User: The target is an oxidoreductase-like domain-containing protein from Gammaproteobacteria.

Target sequence: MKKPDTRTAMARLIGEIRAALPFDAPETRYCGDDCRFCAPKLLAYLESELEEWEQRLADGGRPDFGDLNRLARSARRIHRALQRNGLLPASAADAGQEHDRQTENEP

Starting minibinder: EEEEEEELDEEEEEKQLEFLIEIYKSLSEIFGSRDNKPFKELLKWFAYWAKEYREKLLRRRRKKKQ

This is the structural model for those sequences.
């Protein structure tokens, strides 16, 4: 049996994901115009995975490293999608990109 | 209920190592270089597990060569 406790790792992974992604932020209630991106649907899907594992842990379930990997990858994909759509706190980058394209008078 | 060591063959141990490496990469990408101490400690757990599995694989390979 593995010496580190995967149940503790899963519980902490869940907590870190909840802290890092904006599940409660009002700006994440936006779907894009093309309907390919819908932040509330992505976050709801991820949160249902988190809640399922919280329940399984409370019932004494034992995740393996494959389970941890699937959850971490799901969180990464949703984090990337939110980032690309400017829904994370550092979305000021879109304004900077447009002004860089407008060209300074110097170059 | 006794938890005994699960006898994993070499392929399964390699798969577990791959999972651990992928977890580390995924979490590093989400949090990047953010100054989040509890998260960095979580990353150290996965790095520790990956190191242990790598050492188990090296031991098995030495035994197979003998």
């Amino acid at each position: 049996m593995k010496k580190p406790d995967t149940r503790t790792a899963m519980a902490r992974l869940i907590g870190e994901i909840r802290a890092a992604l904006p599940f409660d932020a009002p700006e994440t209630r936006y779907c894009g115009d093309d309907c390919r991106f819908c932040a509330p649907k992505l976050l709801a899907y991820l949160e249902s995975e988190l809640e399922e594992w919280e329940q399984r842990l409370a019932d004494g379930g034992r995740p393996d490293f494959g389970d941890l990997n699937r959850l971490a990858r799901s969180a990464r994909r949703i984090h990337r999608a939110l980032q690309r759509n400017g829904l994370l706190p550092a979305s000021a980058a879109d304004a900077g990109q447009e002004h860089d394209r407008q060209t300074e008078n110097e170059p | 209920e006794e938890e005994e060591e699960e006898e994993l063959d070499e392929e399964e141990e390699e798969k577990q190592l791959e999972f651990l490496i992928e977890i580390y990469k995924s979490l590093s990408e989400i949090f990047g270089s953010r100054d989040n101490k509890p998260f960095k400690e979580l990353l150290k757990w996965f790095a520790y597990w990956a190191k242990e599995y790598r050492e188990k694989l090296l031991r098995r390979r030495r035994k197979k060569k003998q």

All structures and binding outcomes here are predictions, with no measurements behind them.

Do the binder edits Ile23Phe and Ser26Ala together bring a gain in affinity?

Expert: No, predicted affinity falls sharply. In the binder's first helix, Ile23 rests against target Leu68 and Asn69, and Ser26 against target Ala72 and Arg76. The edited design has no reliable placement on the target, and this pair alone cannot show which edit is responsible.

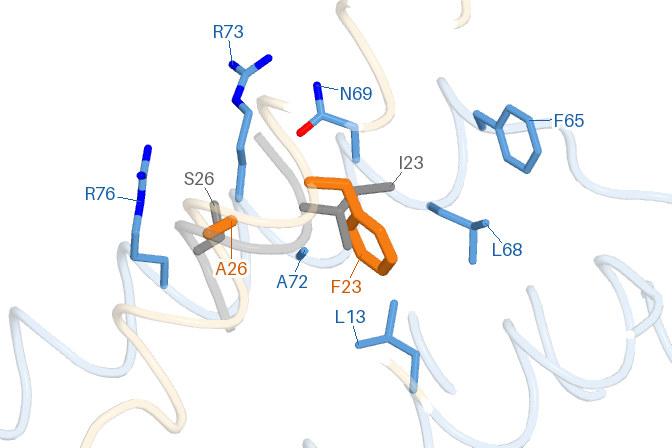
Ile23Phe and Ser26Ala near target Leu68, Asn69, Ala72 and Arg76, with old side chains gray, new ones orange and target residues blue. In every panel, a dashed line is a polar contact in that particular model; some don't hold up in repeat predictions, and the text doesn't count them.

User: Up, down, or flat: binding after Ile23Phe alone?

Expert: Far down, in the prediction, so this edit is enough to lose a dependable binding mode. The space beside target Leu68 and Asn69 probably cannot hold a rigid aromatic ring. The starting design remains the parent.

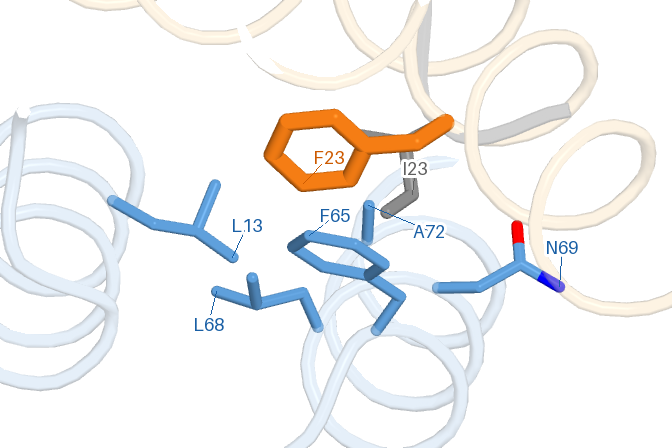
Ile23Phe among target Leu13, Phe65, Leu68 and Asn69.

User: Say whether Phe19Asp with Asn36Thr raises binding.

Expert: It doesn't; predicted binding is about flat. On the first helix, Phe19 covers target Phe65, Gly66 and Asn69. Aspartate stays against Phe65 and Asn69 and hydrogen-bonds to Asn69 and the Gly66 backbone, perhaps offsetting the lost ring. In the binder's loop, Thr36 only grazes target Glu16, to which Asn36 hydrogen-bonds. Neither edit is kept.

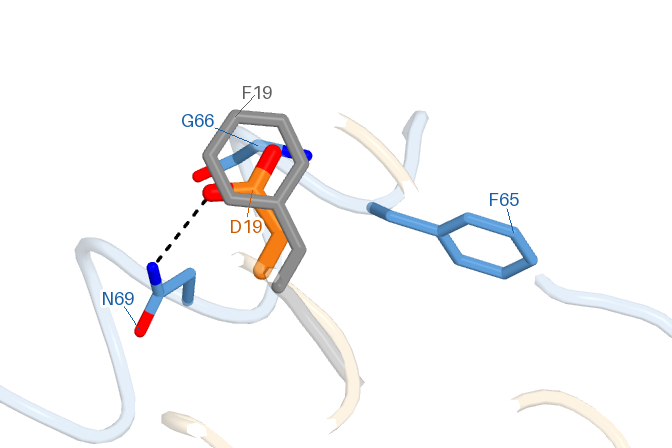
Phe19Asp beside target Phe65, Gly66 and Asn69.

User: Does the design with Glu6Phe and Phe39Gln bind less or more avidly than the parent?

Expert: More avidly, as modelled, and it becomes the parent. In the second helix, Phe39 hardly reaches target Glu16, whereas Gln39 lies against it and forms a hydrogen bond. Binder Leu42 also gains contact with Glu16, while binder Asn36 loses its bond there. An amide plausibly suits this carboxylate better than a nonpolar ring. Binder loop position 6 makes no lasting target contact either way, but the edits come together, so neither earns sole credit.

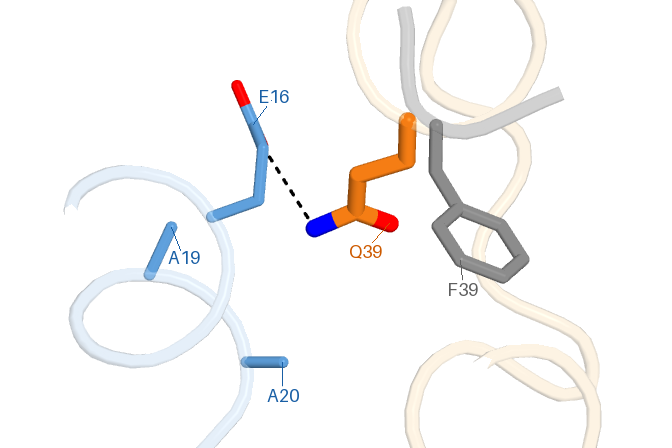
Phe39Gln near target Glu16, Ala19 and Ala20.

User: Would you expect Ile30Gln to loosen the binder's hold?

Expert: Yes, the predicted hold loosens greatly. Ile30, in the first helix, nestles against target Ala75, Arg76 and His79; with glutamine, no convincing complex emerges. Burying a polar amide there probably costs hydration without enough return.

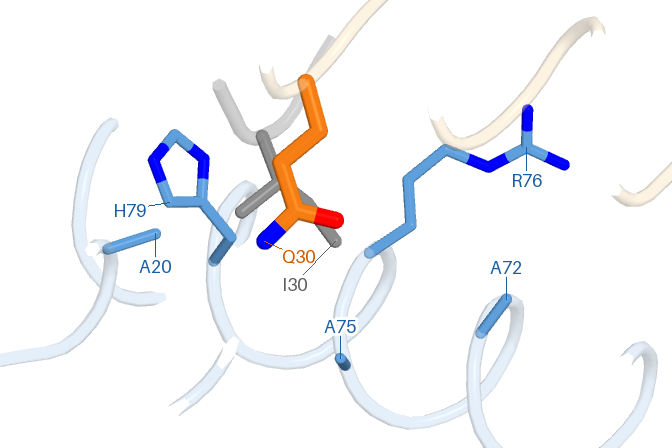
Ile30Gln beside target Ala75, Arg76 and His79.

User: Say whether Ile23Leu hurts or helps binding.

Expert: It hurts predicted binding. Leucine keeps the contacts with target Leu68 and Asn69 and adds a backbone hydrogen bond to Asn69, while binder Phe46 reaches target Ala9. These contacts don't explain the loss; isoleucine's branching may simply fit better.

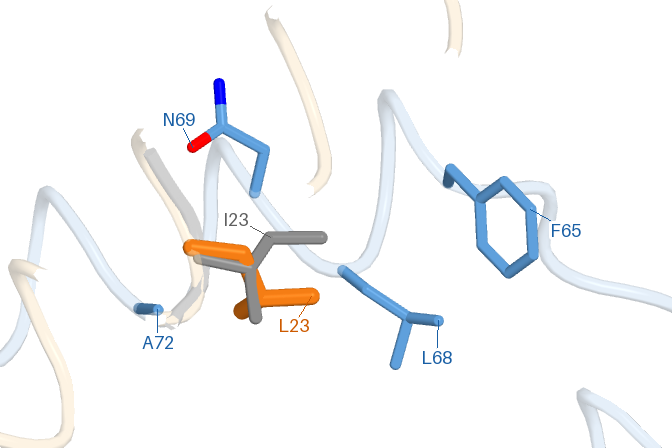
Ile23Leu beside target Leu68, Asn69 and Ala72.

User: Is Tyr53Arg a gain-of-affinity edit?

Expert: No, computed affinity is about unchanged. Tyr53, in the second helix, leans on target Phe65, which arginine only brushes. That aromatic contact seems to contribute little, though the parent keeps its tyrosine.

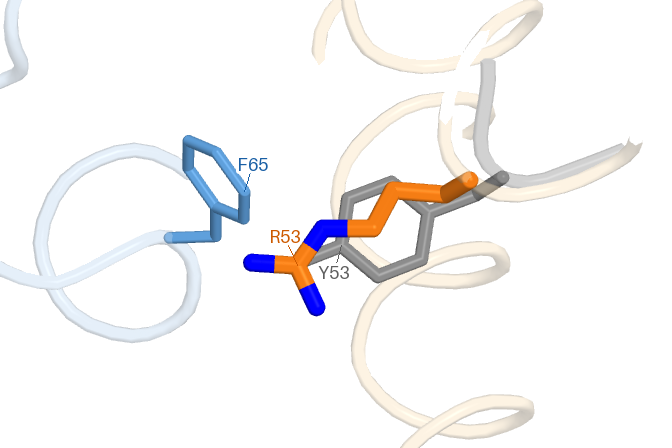
Tyr53Arg next to target Phe65.

User: Up, down, or flat: binding after Leu8Phe with Phe19Asp?

Expert: Essentially flat, as predicted, so neither is kept. Binder loop position 8 has no persistent target contact with either residue. Asp19 again trades an aromatic surface for hydrogen bonds to target Asn69 and the Gly66 backbone, suggesting that this site accepts either chemistry.

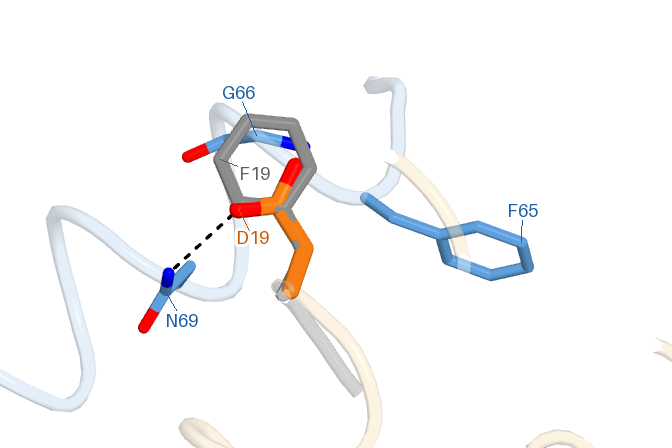
Phe19Asp with target Phe65, Gly66 and Asn69.

User: Say whether Trp49Thr raises binding.

Expert: It does in the prediction, and this design becomes the parent. Trp49, in the second helix, spreads over target Pro4, Asp5, Thr6, Ala9 and Phe65; threonine touches only Phe65. Meanwhile, binder Trp45 leaves target Thr8 and gains Phe65. Removing one bulky indole may let its neighbor a turn away settle better against the target.

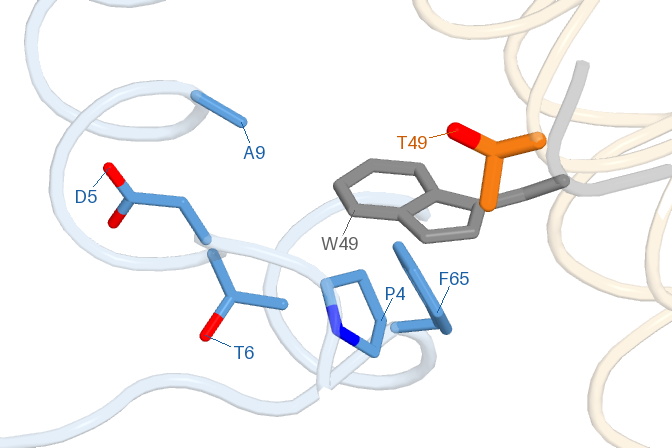
Trp49Thr among target Pro4, Asp5, Thr6, Ala9 and Phe65.

User: Does the design with Glu2Gln and Ile23Phe bind less or more avidly than this parent?

Expert: Far less avidly, as computed, with no trustworthy bound arrangement. The parent's Glu2 sits in a loop without stable target contact, so the likely cause is again the ring replacing Ile23 beside target Leu68 and Asn69.

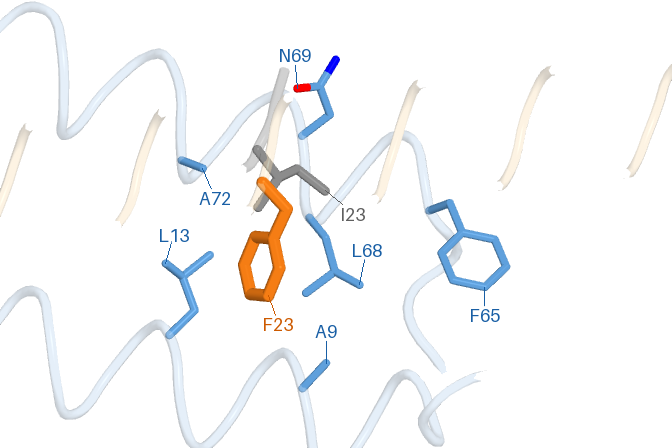
Ile23Phe near target Leu13, Leu68 and Asn69.

User: Would you expect Glu2Gln with Ile30Val to loosen the hold?

Expert: No, the expected hold is much the same, and the parent stays. Binder position 2 still has no steady partner on the target. Valine preserves isoleucine's contacts with target Ala75, Arg76 and His79, so a slightly smaller nonpolar side chain seems sufficient.

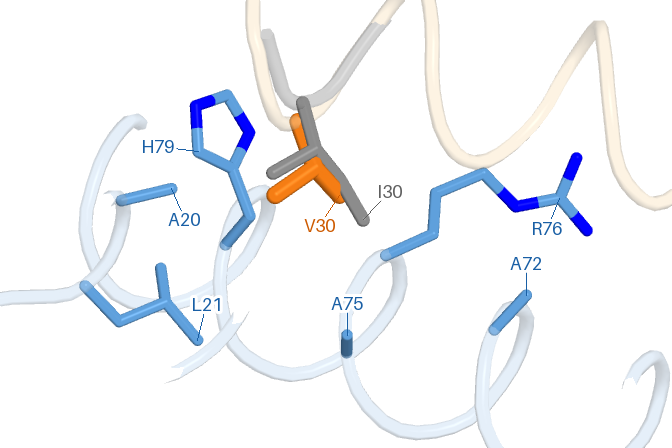
Ile30Val beside target Ala75, Arg76 and His79.

User: Say whether Ile23Phe with Trp45Asp hurts or helps.

Expert: It hurts predicted binding severely. In the parent, Ile23 meets target Leu68 and Asn69, and Trp45 spans target Pro4, Ala9 and Phe65; the edited binder's placement is uncertain. Aspartate looks ill suited to that nonpolar patch, but Ile23Phe is so damaging alone that the effect of Trp45Asp is unknown.

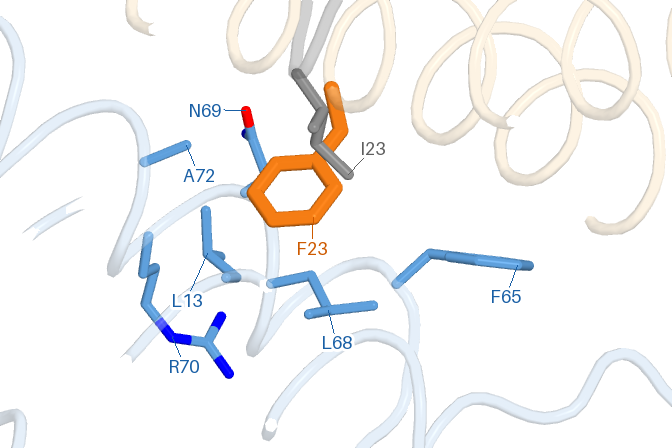
Ile23Phe, overlaid on the earlier design's pose, near target Phe65, Leu68 and Asn69.

User: Is Lys56Tyr a gain-of-affinity edit?

Expert: No, it reduces predicted affinity. Both lysine and tyrosine at this second-helix position touch target Met1, so the contacts leave the decline unexplained.

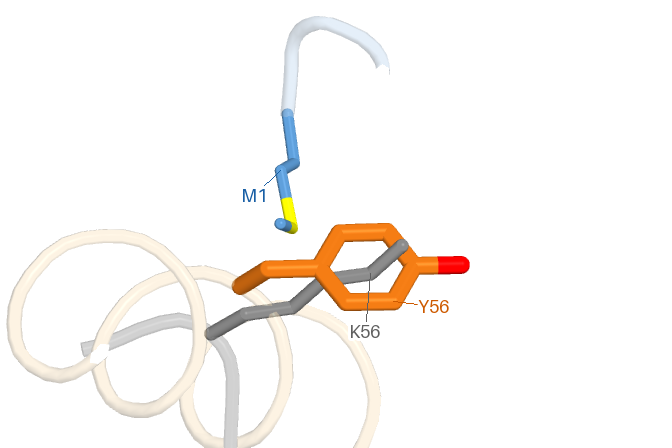
Lys56Tyr next to target Met1.

User: Up, down, or flat: binding after Gln16Met with Ile23Phe?

Expert: Steeply down, as modelled. The parent's Gln16 lies against target Phe65, two turns along the first helix from Ile23. No credible complex shows what methionine does there, and Ile23Phe could account for the whole drop.

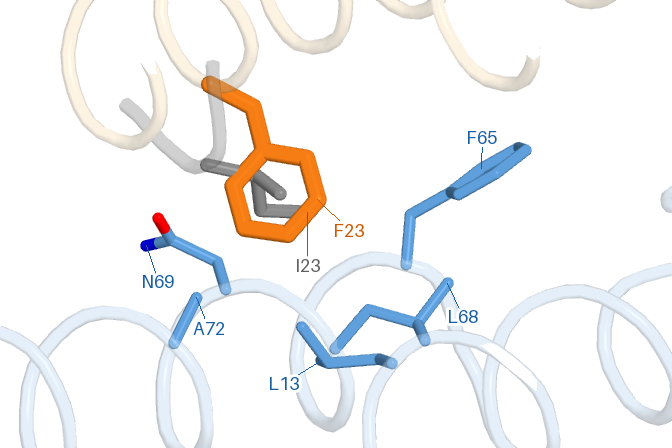
Ile23Phe with target Phe65, Leu68, Asn69 and Ala72.

User: Say whether Ile30Leu raises binding.

Expert: It doesn't; predicted binding is roughly level, and isoleucine stays. Leucine retains target Ala75 and His79 but exchanges Arg76 for Ala20 and Leu21. Given the valine and glutamine results, nonpolar character seems to matter more here than exact shape.

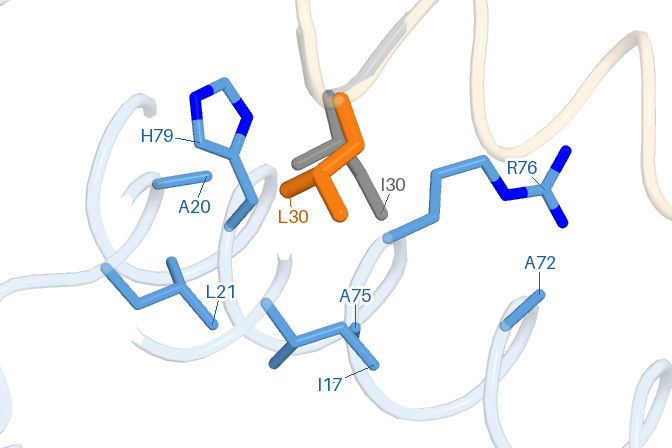
Ile30Leu among target Ala20, Leu21, Ala75 and His79.

User: Does the Glu22Gln design bind less or more avidly than the parent?

Expert: About equally avidly, by prediction, so the edit is not kept. Glu22, in the first helix, skims target Asn69, and glutamine hydrogen-bonds to it. That bond may merely replace one with water.

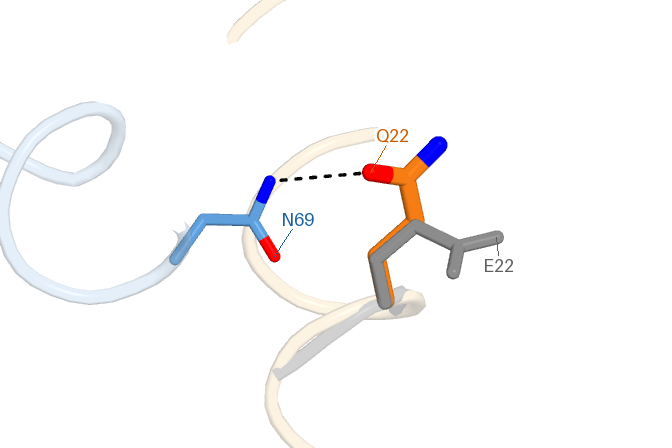
Glu22Gln next to target Asn69.

User: Would you expect Ile23Phe with Ser26Ala to loosen the current parent's hold?

Expert: Yes, the predicted hold is far looser. The parent's contacts from these positions to target Leu68, Asn69, Ala72 and Arg76 give way to an ill-defined complex. The edits carried forward apparently make no room for Phe23.

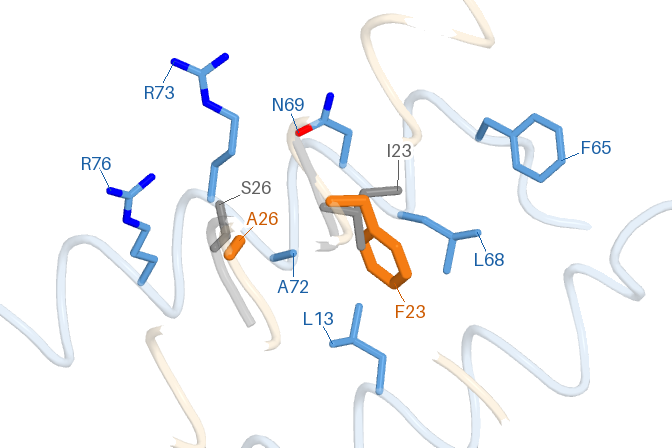
Ile23Phe and Ser26Ala beside target Leu68, Asn69, Ala72 and Arg76.

User: Which design is best overall, and what does this target want from a binder?

Expert: The best carries Glu6Phe, Phe39Gln and Trp49Thr. It is predicted to bind far better than the start, with a confidently modelled interface.

Final sequence: EEEEEFELDEEEEEKQLEFLIEIYKSLSEIFGSRDNKPQKELLKWFAYTAKEYREKLLRRRRKKKQ

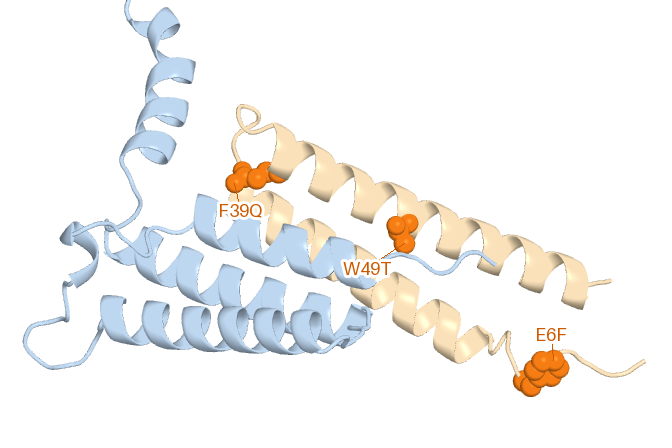
The whole final complex, with the target pale blue, the binder pale orange and side chains that differ from the start as orange spheres.

The predictions favor a largely nonpolar face across two helices. Binder Gln16, Phe19, Leu20, Trp45, Thr49 and Tyr53 surround target Phe65, while binder Ile23 and Phe46 meet target Leu68, and binder Leu27 and Leu42 meet target Leu13. Further along, binder Ile30 sits against target Ala75, Arg76 and His79, and binder Glu29 forms a salt bridge with target Arg80.

On the binder, they favor isoleucine at 23, an aliphatic side chain such as isoleucine, valine or leucine at 30, and compact threonine over tryptophan at 49. Polar glutamine at 39, facing target Glu16, also appears favorable, though it is seen only alongside Phe6. Positions 19, 22 and 53 tolerate the polar replacements tried, but the extra hydrogen bonds to target Asn69 bring no predicted gain. The predictions weigh against leucine at 23 and tyrosine at 56, and most strongly against phenylalanine at 23 and glutamine at 30.